The target was the chemotaxis protein CheW.

Target sequence: MNDKSTATGTGGEFLSFALGEEHYGVDILKVQEIRGYDSVTRLPDAPDYIKGVINLRGTIVPVIDLRLKLRLKEARYDAFTVMIVLNVEDRVVGIVVDSVSDVIPLNDDQIRPTPEFGAAVDTRFISGIGTQDDRMLILLDIETLLDSTELGQQQLAEEAA

Starting minibinder sequence: QLDVNYTPADDREARRMARVNGFPLEVARKFVRLNLRIAKREAEVRAEREAVARGGTPPHHHQ

This is the structural model for those sequences.
Amino acid sequence: MNDKSTATGTGGEFLSFALGEEHYGVDILKVQEIRGYDSVTRLPDAPDYIKGVINLRGTIVPVIDLRLKLRLKEARYDAFTVMIVLNVEDRVVGIVVDSVSDVIPLNDDQIRPTPEFGAAVDTRFISGIGTQDDRMLILLDIETLLDSTELGQQQLAEEAA
Amino acid sequence: QLDVNYTPADDREARRMARVNGFPLEVARKFVRLNLRIAKREAEVRAEREAVARGGTPPHHHQ
């Protein structure tokens, strides 16, 4: 009865967002909120994909340039840019994205393992590929993304306050 | 599509967000609706976990 070939992702609801011409998804259960991206307090000596920190209702939250972390083309932040605040096991980070679309429900059979596409996207942070109708969603492995050495320094944001 | 209750107070928040962050109003309304769905789903899952894991405080009861 198990016809699932999913890598690590399971069916559920995913927040769809855009980076460049690609659409990504993140498990809605790992999303705290969507808000505007104004400016950040920069951190000297931080990796370039860490834009800085913001004060989110008393909590200092590091802000990640996801394009740089995933080694994509330079992002455009000049118009209005949105931030997705993620919360994974009490780790809160913001990711800056080009736009947010909708919440997309996916069944287990709509999620496939990540293909051997390595060049454009760092597949270490991809949990699978979701498809619905004609739409393709690159599903992020948020835990692995946050567990990388750069995101494992959650105390960095608190010290900058 | 989903059963998210969007109230006049939610629309006031959308207008505030549009004014403060410079979003077009329709974009701000979308974000408020999305935030409501996010909060609703989180509350549903938290309630399920508490009901299933009840035998004390769940191991991870934090955000």

All structures described here were computed, and every effect on binding is a prediction drawn from them, not a measurement.

## Trial 1: Leu34 to Ile

Changing binder Leu34 to Ile, in the second helix, was predicted to help binding. Both side chains lay against target Leu15 and Ile34, but isoleucine exchanged a contact with target Asp102 for one with Val103, while binder Ile38 lost touch with target Ile34. The β-branched shape may have fitted this hydrophobic strand surface better. The variant became the parent for subsequent substitutions.

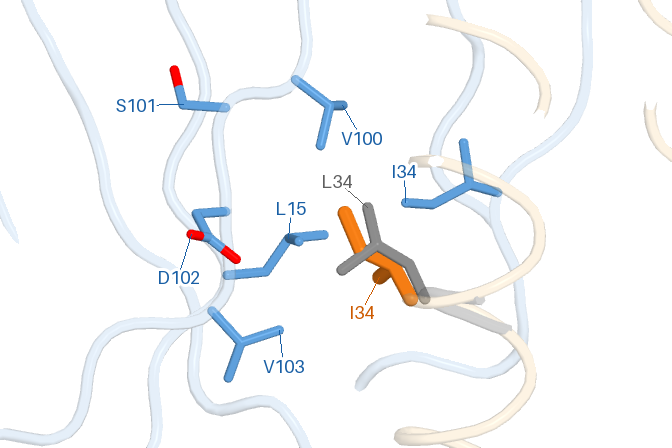
Binder Leu34 to Ile, with the old side chain in gray, the new in orange, and target residues including Leu15, Ile34, Asp102 and Val103 in blue. In every panel, a dashed line is a polar contact in that particular model; the description keeps to bonds found in a majority of the models.

## Trial 2: Asn35 to Val

Binder Asn35 to Val greatly weakened predicted binding to the target. Asparagine had rested against target Glu33 and Ile34 and hydrogen-bonded to the latter's backbone. Valine cannot form that bond, a plausible cause of the decline, although the variant could not be placed reliably on CheW. The parent was retained.

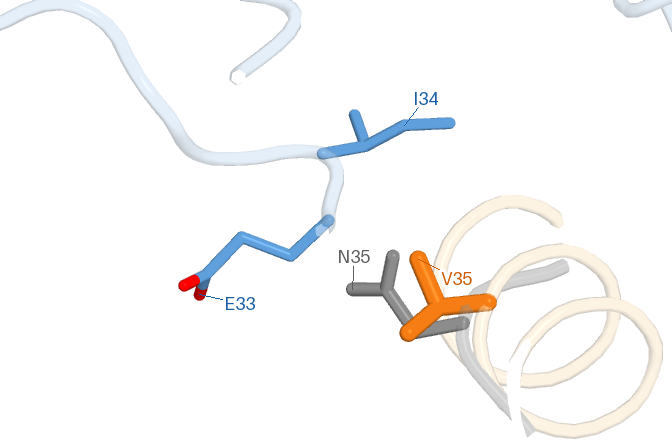
Binder Asn35 to Val, overlaid on the parent's pose, with target Glu33 and Ile34.

## Trial 3: Asp3 to Gln and Arg41 to Trp

For the binder carrying Asp3 to Gln and Arg41 to Trp, modelled binding was far weaker than the parent's. Asp3, in a loop, had made no persistent contact, whereas Arg41, in the second helix, had touched target Leu29. A bulky indole may have been hard to accommodate, but no dependable complex emerged and neither substitution was tested alone. Both were discarded.

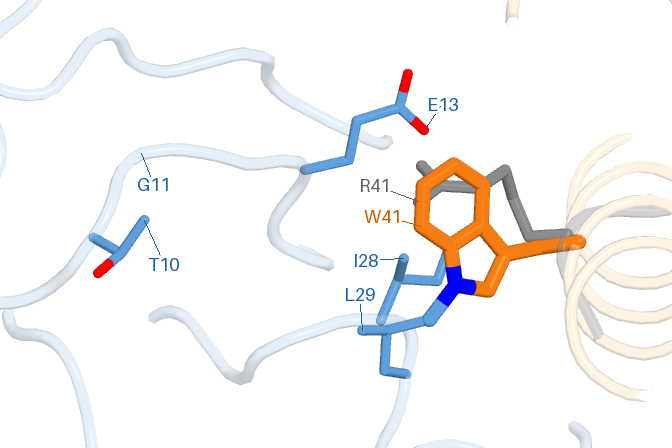
Binder Arg41 to Trp near target Glu13, Ile28 and Leu29.

## Trial 4: Val27 to Tyr and Glu42 to His

Together, binder Val27 to Tyr and Glu42 to His produced tighter predicted binding. Val27 had only grazed target Phe80; tyrosine reached Phe80, Val82, Ser99 and Val100 and hydrogen-bonded to the backbones of Phe80 and Val100. Further along the second helix, where Glu42 had lacked a stable partner, histidine met target Leu29 and hydrogen-bonded to the backbones of Ile28 and Val31. Either set of contacts could have contributed, outweighing losses such as that between binder Phe23 and target Phe80. Both substitutions entered the parent.

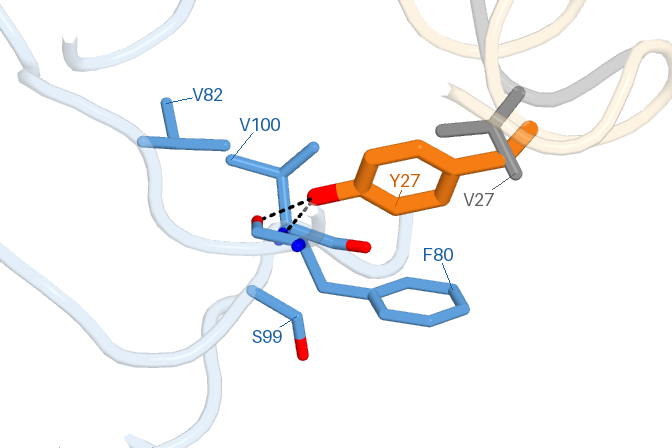
Binder Val27 to Tyr with target Phe80, Val82, Ser99 and Val100.

## Trial 5: Arg37 to Asn and Arg41 to Ile

The binder with Arg37 to Asn and Arg41 to Ile underperformed the parent in the predictions. Both arginines had formed salt bridges with target Glu13. Asn37 still touched target Val103, and Ile41 lay against target Glu13, Ile28 and Leu29, but neither carried a charge. Packing apparently could not replace the ion pairs, and the parent was kept.

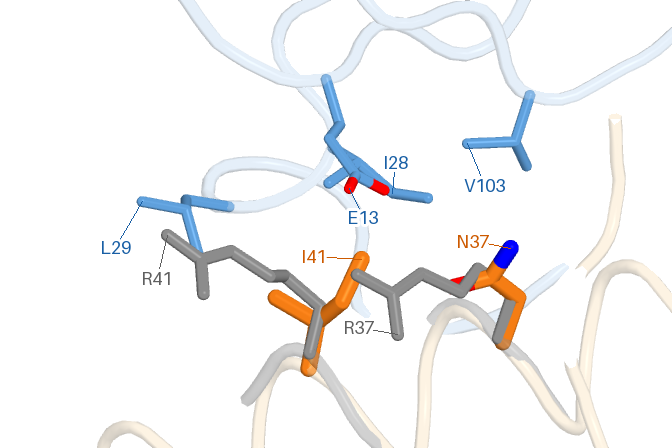
Binder Arg37 to Asn and Arg41 to Ile with target Glu13, Ile28, Leu29 and Val103.

## Trial 6: Arg37 to Tyr

The binder Arg37 to Tyr change was computed to be roughly neutral for binding. Tyrosine replaced the salt bridge to target Glu13 with a hydrogen bond and packed against Glu13, Ile28 and Val103. These contacts may have offset the missing charge and some packing lost by binder Tyr27, Ile34 and Ile38. The substitution was not adopted.

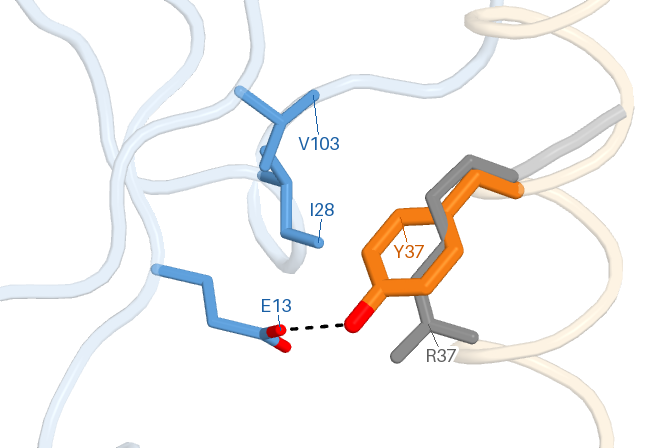
Binder Arg37 to Tyr with target Glu13, Ile28 and Val103.

## Trial 7: Arg37 to Tyr and His42 to Val

Binder Arg37 to Tyr combined with His42 to Val left predicted binding essentially unchanged. Tyrosine behaved as before, while valine stayed against target Leu29 without histidine's backbone hydrogen bonds. Because Arg37 to Tyr alone had also been neutral, those bonds appeared dispensable in this setting. Neither substitution was carried forward.

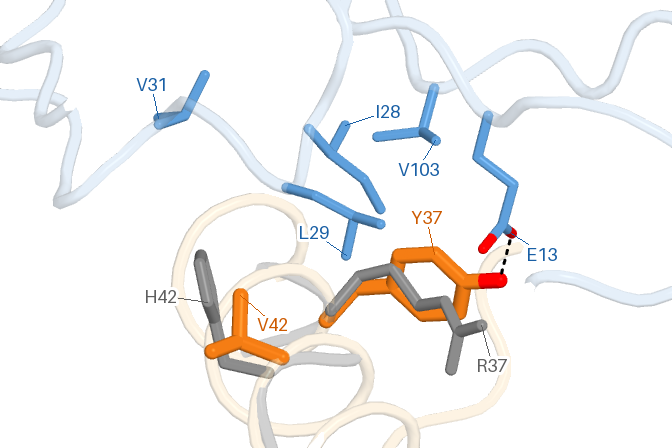
Binder Arg37 to Tyr and His42 to Val with target Glu13, Ile28, Leu29, Val31 and Val103.

## Trial 8: Lys30 to Glu

For binder Lys30 to Glu, expected binding was on par with the parent's. Lysine, in the second helix, had hydrogen-bonded to the backbones of target Val100 and Ser101. Glutamate gave up those bonds and placed a negative charge near target Asp102, so the contacts did not explain the tolerance. Lysine was retained.

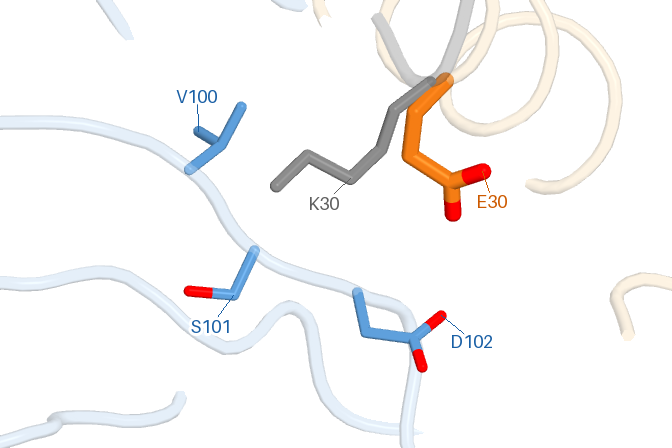
Binder Lys30 to Glu with target Val100, Ser101 and Asp102.

## Trial 9: Gly22 to Asp

Gly22 to Asp, in a binder loop, produced essentially unaltered binding in the model. Both residues merely brushed target Ala79, consistent with a peripheral position, and binder Arg37 lost contact with target Val103 at no evident cost. The parent was unchanged.

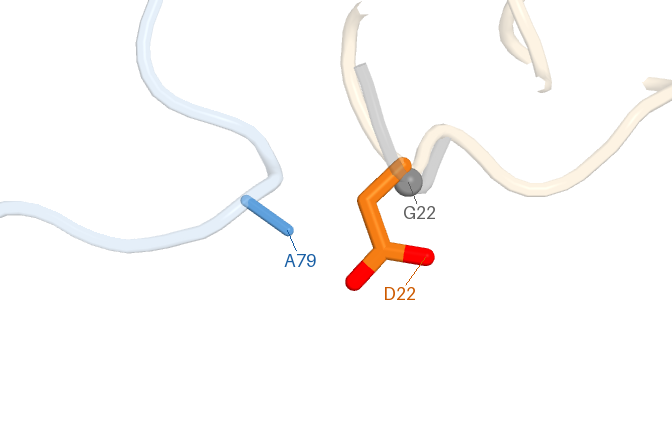
Binder Gly22 to Asp beside target Ala79.

## Trial 10: Val45 to Met

Binder Val45 to Met roughly matched the parent in predicted binding. Both residues, late in the second helix, leaned on target Leu29, and the longer methionine found no additional partner. Valine was kept.

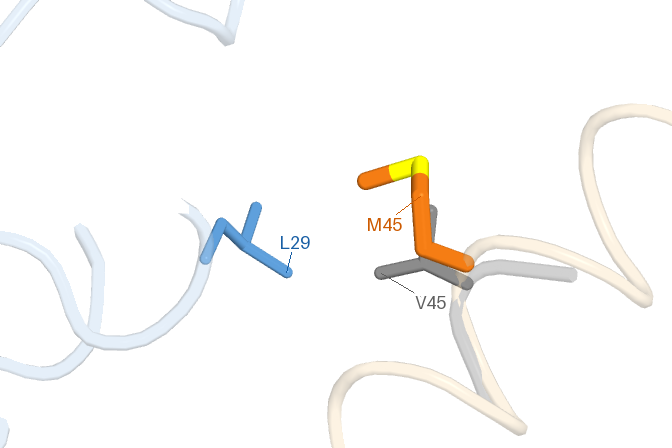
Binder Val45 to Met beside target Leu29.

## Trial 11: Ile34 to Val and Ile38 to Val

Changing binder Ile34 to Val and Ile38 to Val was predicted to hurt binding. Val34 kept target Ile34, Val100 and Val103 but no longer reached Leu15, while Val38 still met target Ile28 and Val31. Side chains one carbon shorter probably filled this hydrophobic surface less completely, though their separate effects were unresolved. Both isoleucines stayed.

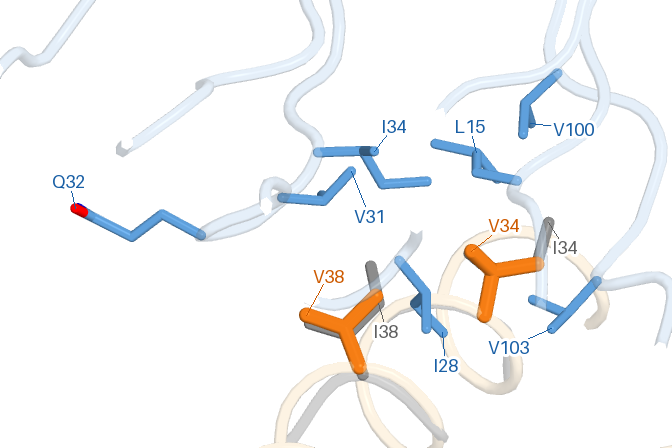
Binder Ile34 to Val and Ile38 to Val among target Leu15, Ile28, Val31, Ile34, Val100 and Val103.

## Trial 12: Phe31 to Tyr

Binder Phe31 to Tyr left modelled binding about the same. The ring, in the second helix, remained against target Ile34 and Val82 but exchanged Arg35 and Gly36 for Val100. Binder Tyr27 lost some packing and its hydrogen bond to target Phe80, perhaps balanced by contacts gained at binder Asn21, Phe23 and Asn35. The parent was retained.

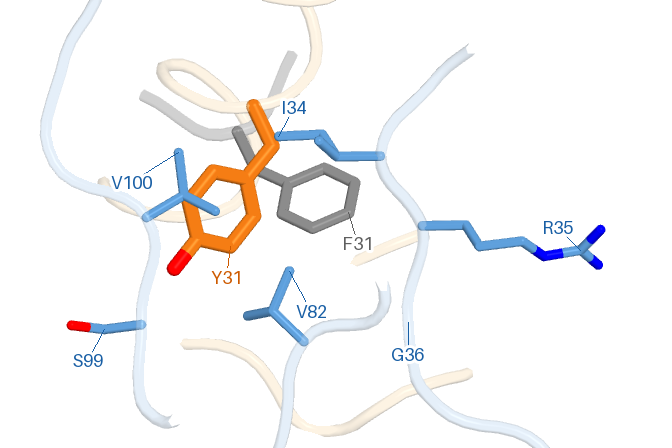
Binder Phe31 to Tyr with target Ile34, Arg35, Gly36, Val82 and Val100.

## Trial 13: Leu2 to Glu and His42 to Met

With binder Leu2 to Glu and His42 to Met, computed binding was far weaker than the parent's. Leu2, in the N-terminal loop, had rested on target Val103, whereas glutamate held no lasting contact. Methionine kept target Leu29 but lost the backbone hydrogen bonds. Since Val42 had tolerated that loss, the cause may have been the missing hydrophobic contact at position 2 or a poor fit of methionine. Neither substitution was kept.

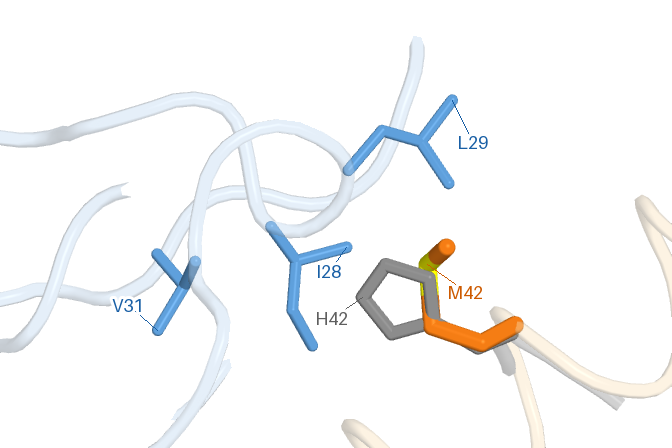
Binder His42 to Met with target Ile28, Leu29 and Val31.

## Trial 14: Ile38 to Thr

Binder Ile38 to Thr produced weaker predicted binding. Threonine preserved the contacts with target Ile28 and Val31, but its smaller size and polar hydroxyl probably suited these nonpolar partners less well. This reading also fitted the earlier variant containing Val38. Isoleucine was retained.

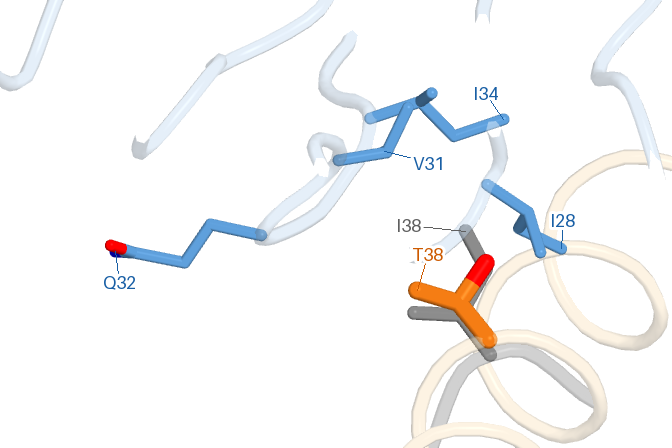
Binder Ile38 to Thr with target Ile28, Val31, Gln32 and Ile34.

## Trial 15: Phe31 to Ile

Binder Phe31 to Ile outperformed the parent in predicted binding. Phenylalanine had touched target Ile34, Arg35, Gly36 and Val82, of which isoleucine kept only Ile34. Among other shifts, binder Phe23 now reached target Val82, and binder Asn35 packed against target Ile34. The smaller side chain may have let its neighbours settle more favorably, since its own contacts did not explain the gain. This variant became the parent.

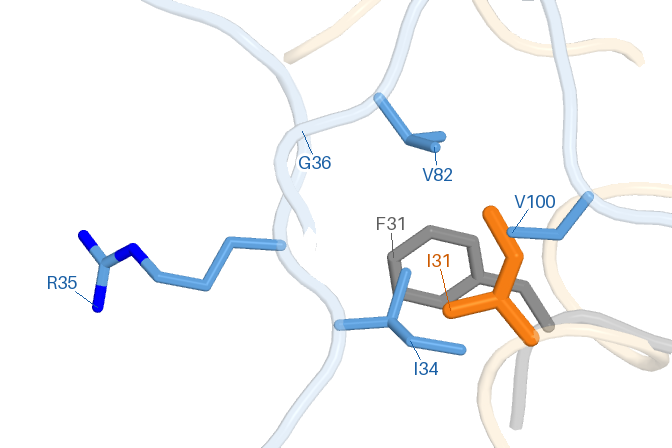
Binder Phe31 to Ile with target Ile34, Arg35, Gly36, Val82 and Val100.

## Trial 16: Val45 to Asp

The binder Val45 to Asp change was predicted to be about neutral for binding. Aspartate touched target Leu29, as valine and methionine had, and tolerance of a charge suggested a partly exposed position. It was not carried forward.

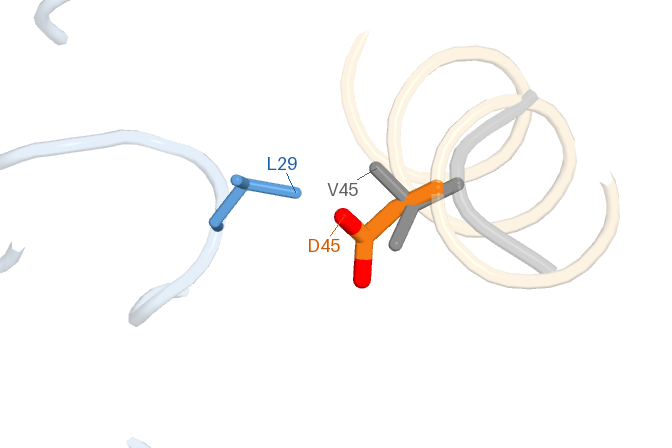
Binder Val45 to Asp beside target Leu29.

## Final design and target preferences

The best design combined Val27 to Tyr, Phe31 to Ile, Leu34 to Ile and Glu42 to His. It ranked far above the starting binder, with a confidently predicted interface.

Final sequence: QLDVNYTPADDREARRMARVNGFPLEYARKIVRINLRIAKRHAEVRAEREAVARGGTPPHHHQ

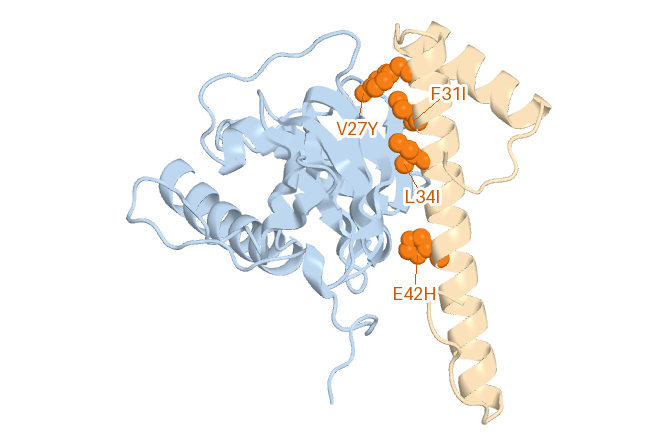
The final complex, with CheW in pale blue, the binder in pale orange, and side chains differing from the start as orange spheres.

The predictions favored an interface carried by the binder's second helix, with isoleucines at positions 31, 34 and 38 covering target Leu15, Ile28, Val31, Ile34 and Val103. They also favored side chains that hydrogen-bond to the target backbone: Asn35, and probably Tyr27, which was introduced only together with His42. Near target Glu13, they supported keeping Arg41, with arginine or tyrosine at position 37.

Binder positions 22, 30 and 45 tolerated the substitutions tried, and position 42 accepted valine alongside Tyr37. The predictions disfavored valine at 35, smaller or polar residues in the 34 and 38 pair, and removal of both Arg37 and Arg41, while aromatic rings at 31 fared less well than isoleucine. Trp41 with Gln3, and Glu2 with Met42, were strongly disfavored as pairs.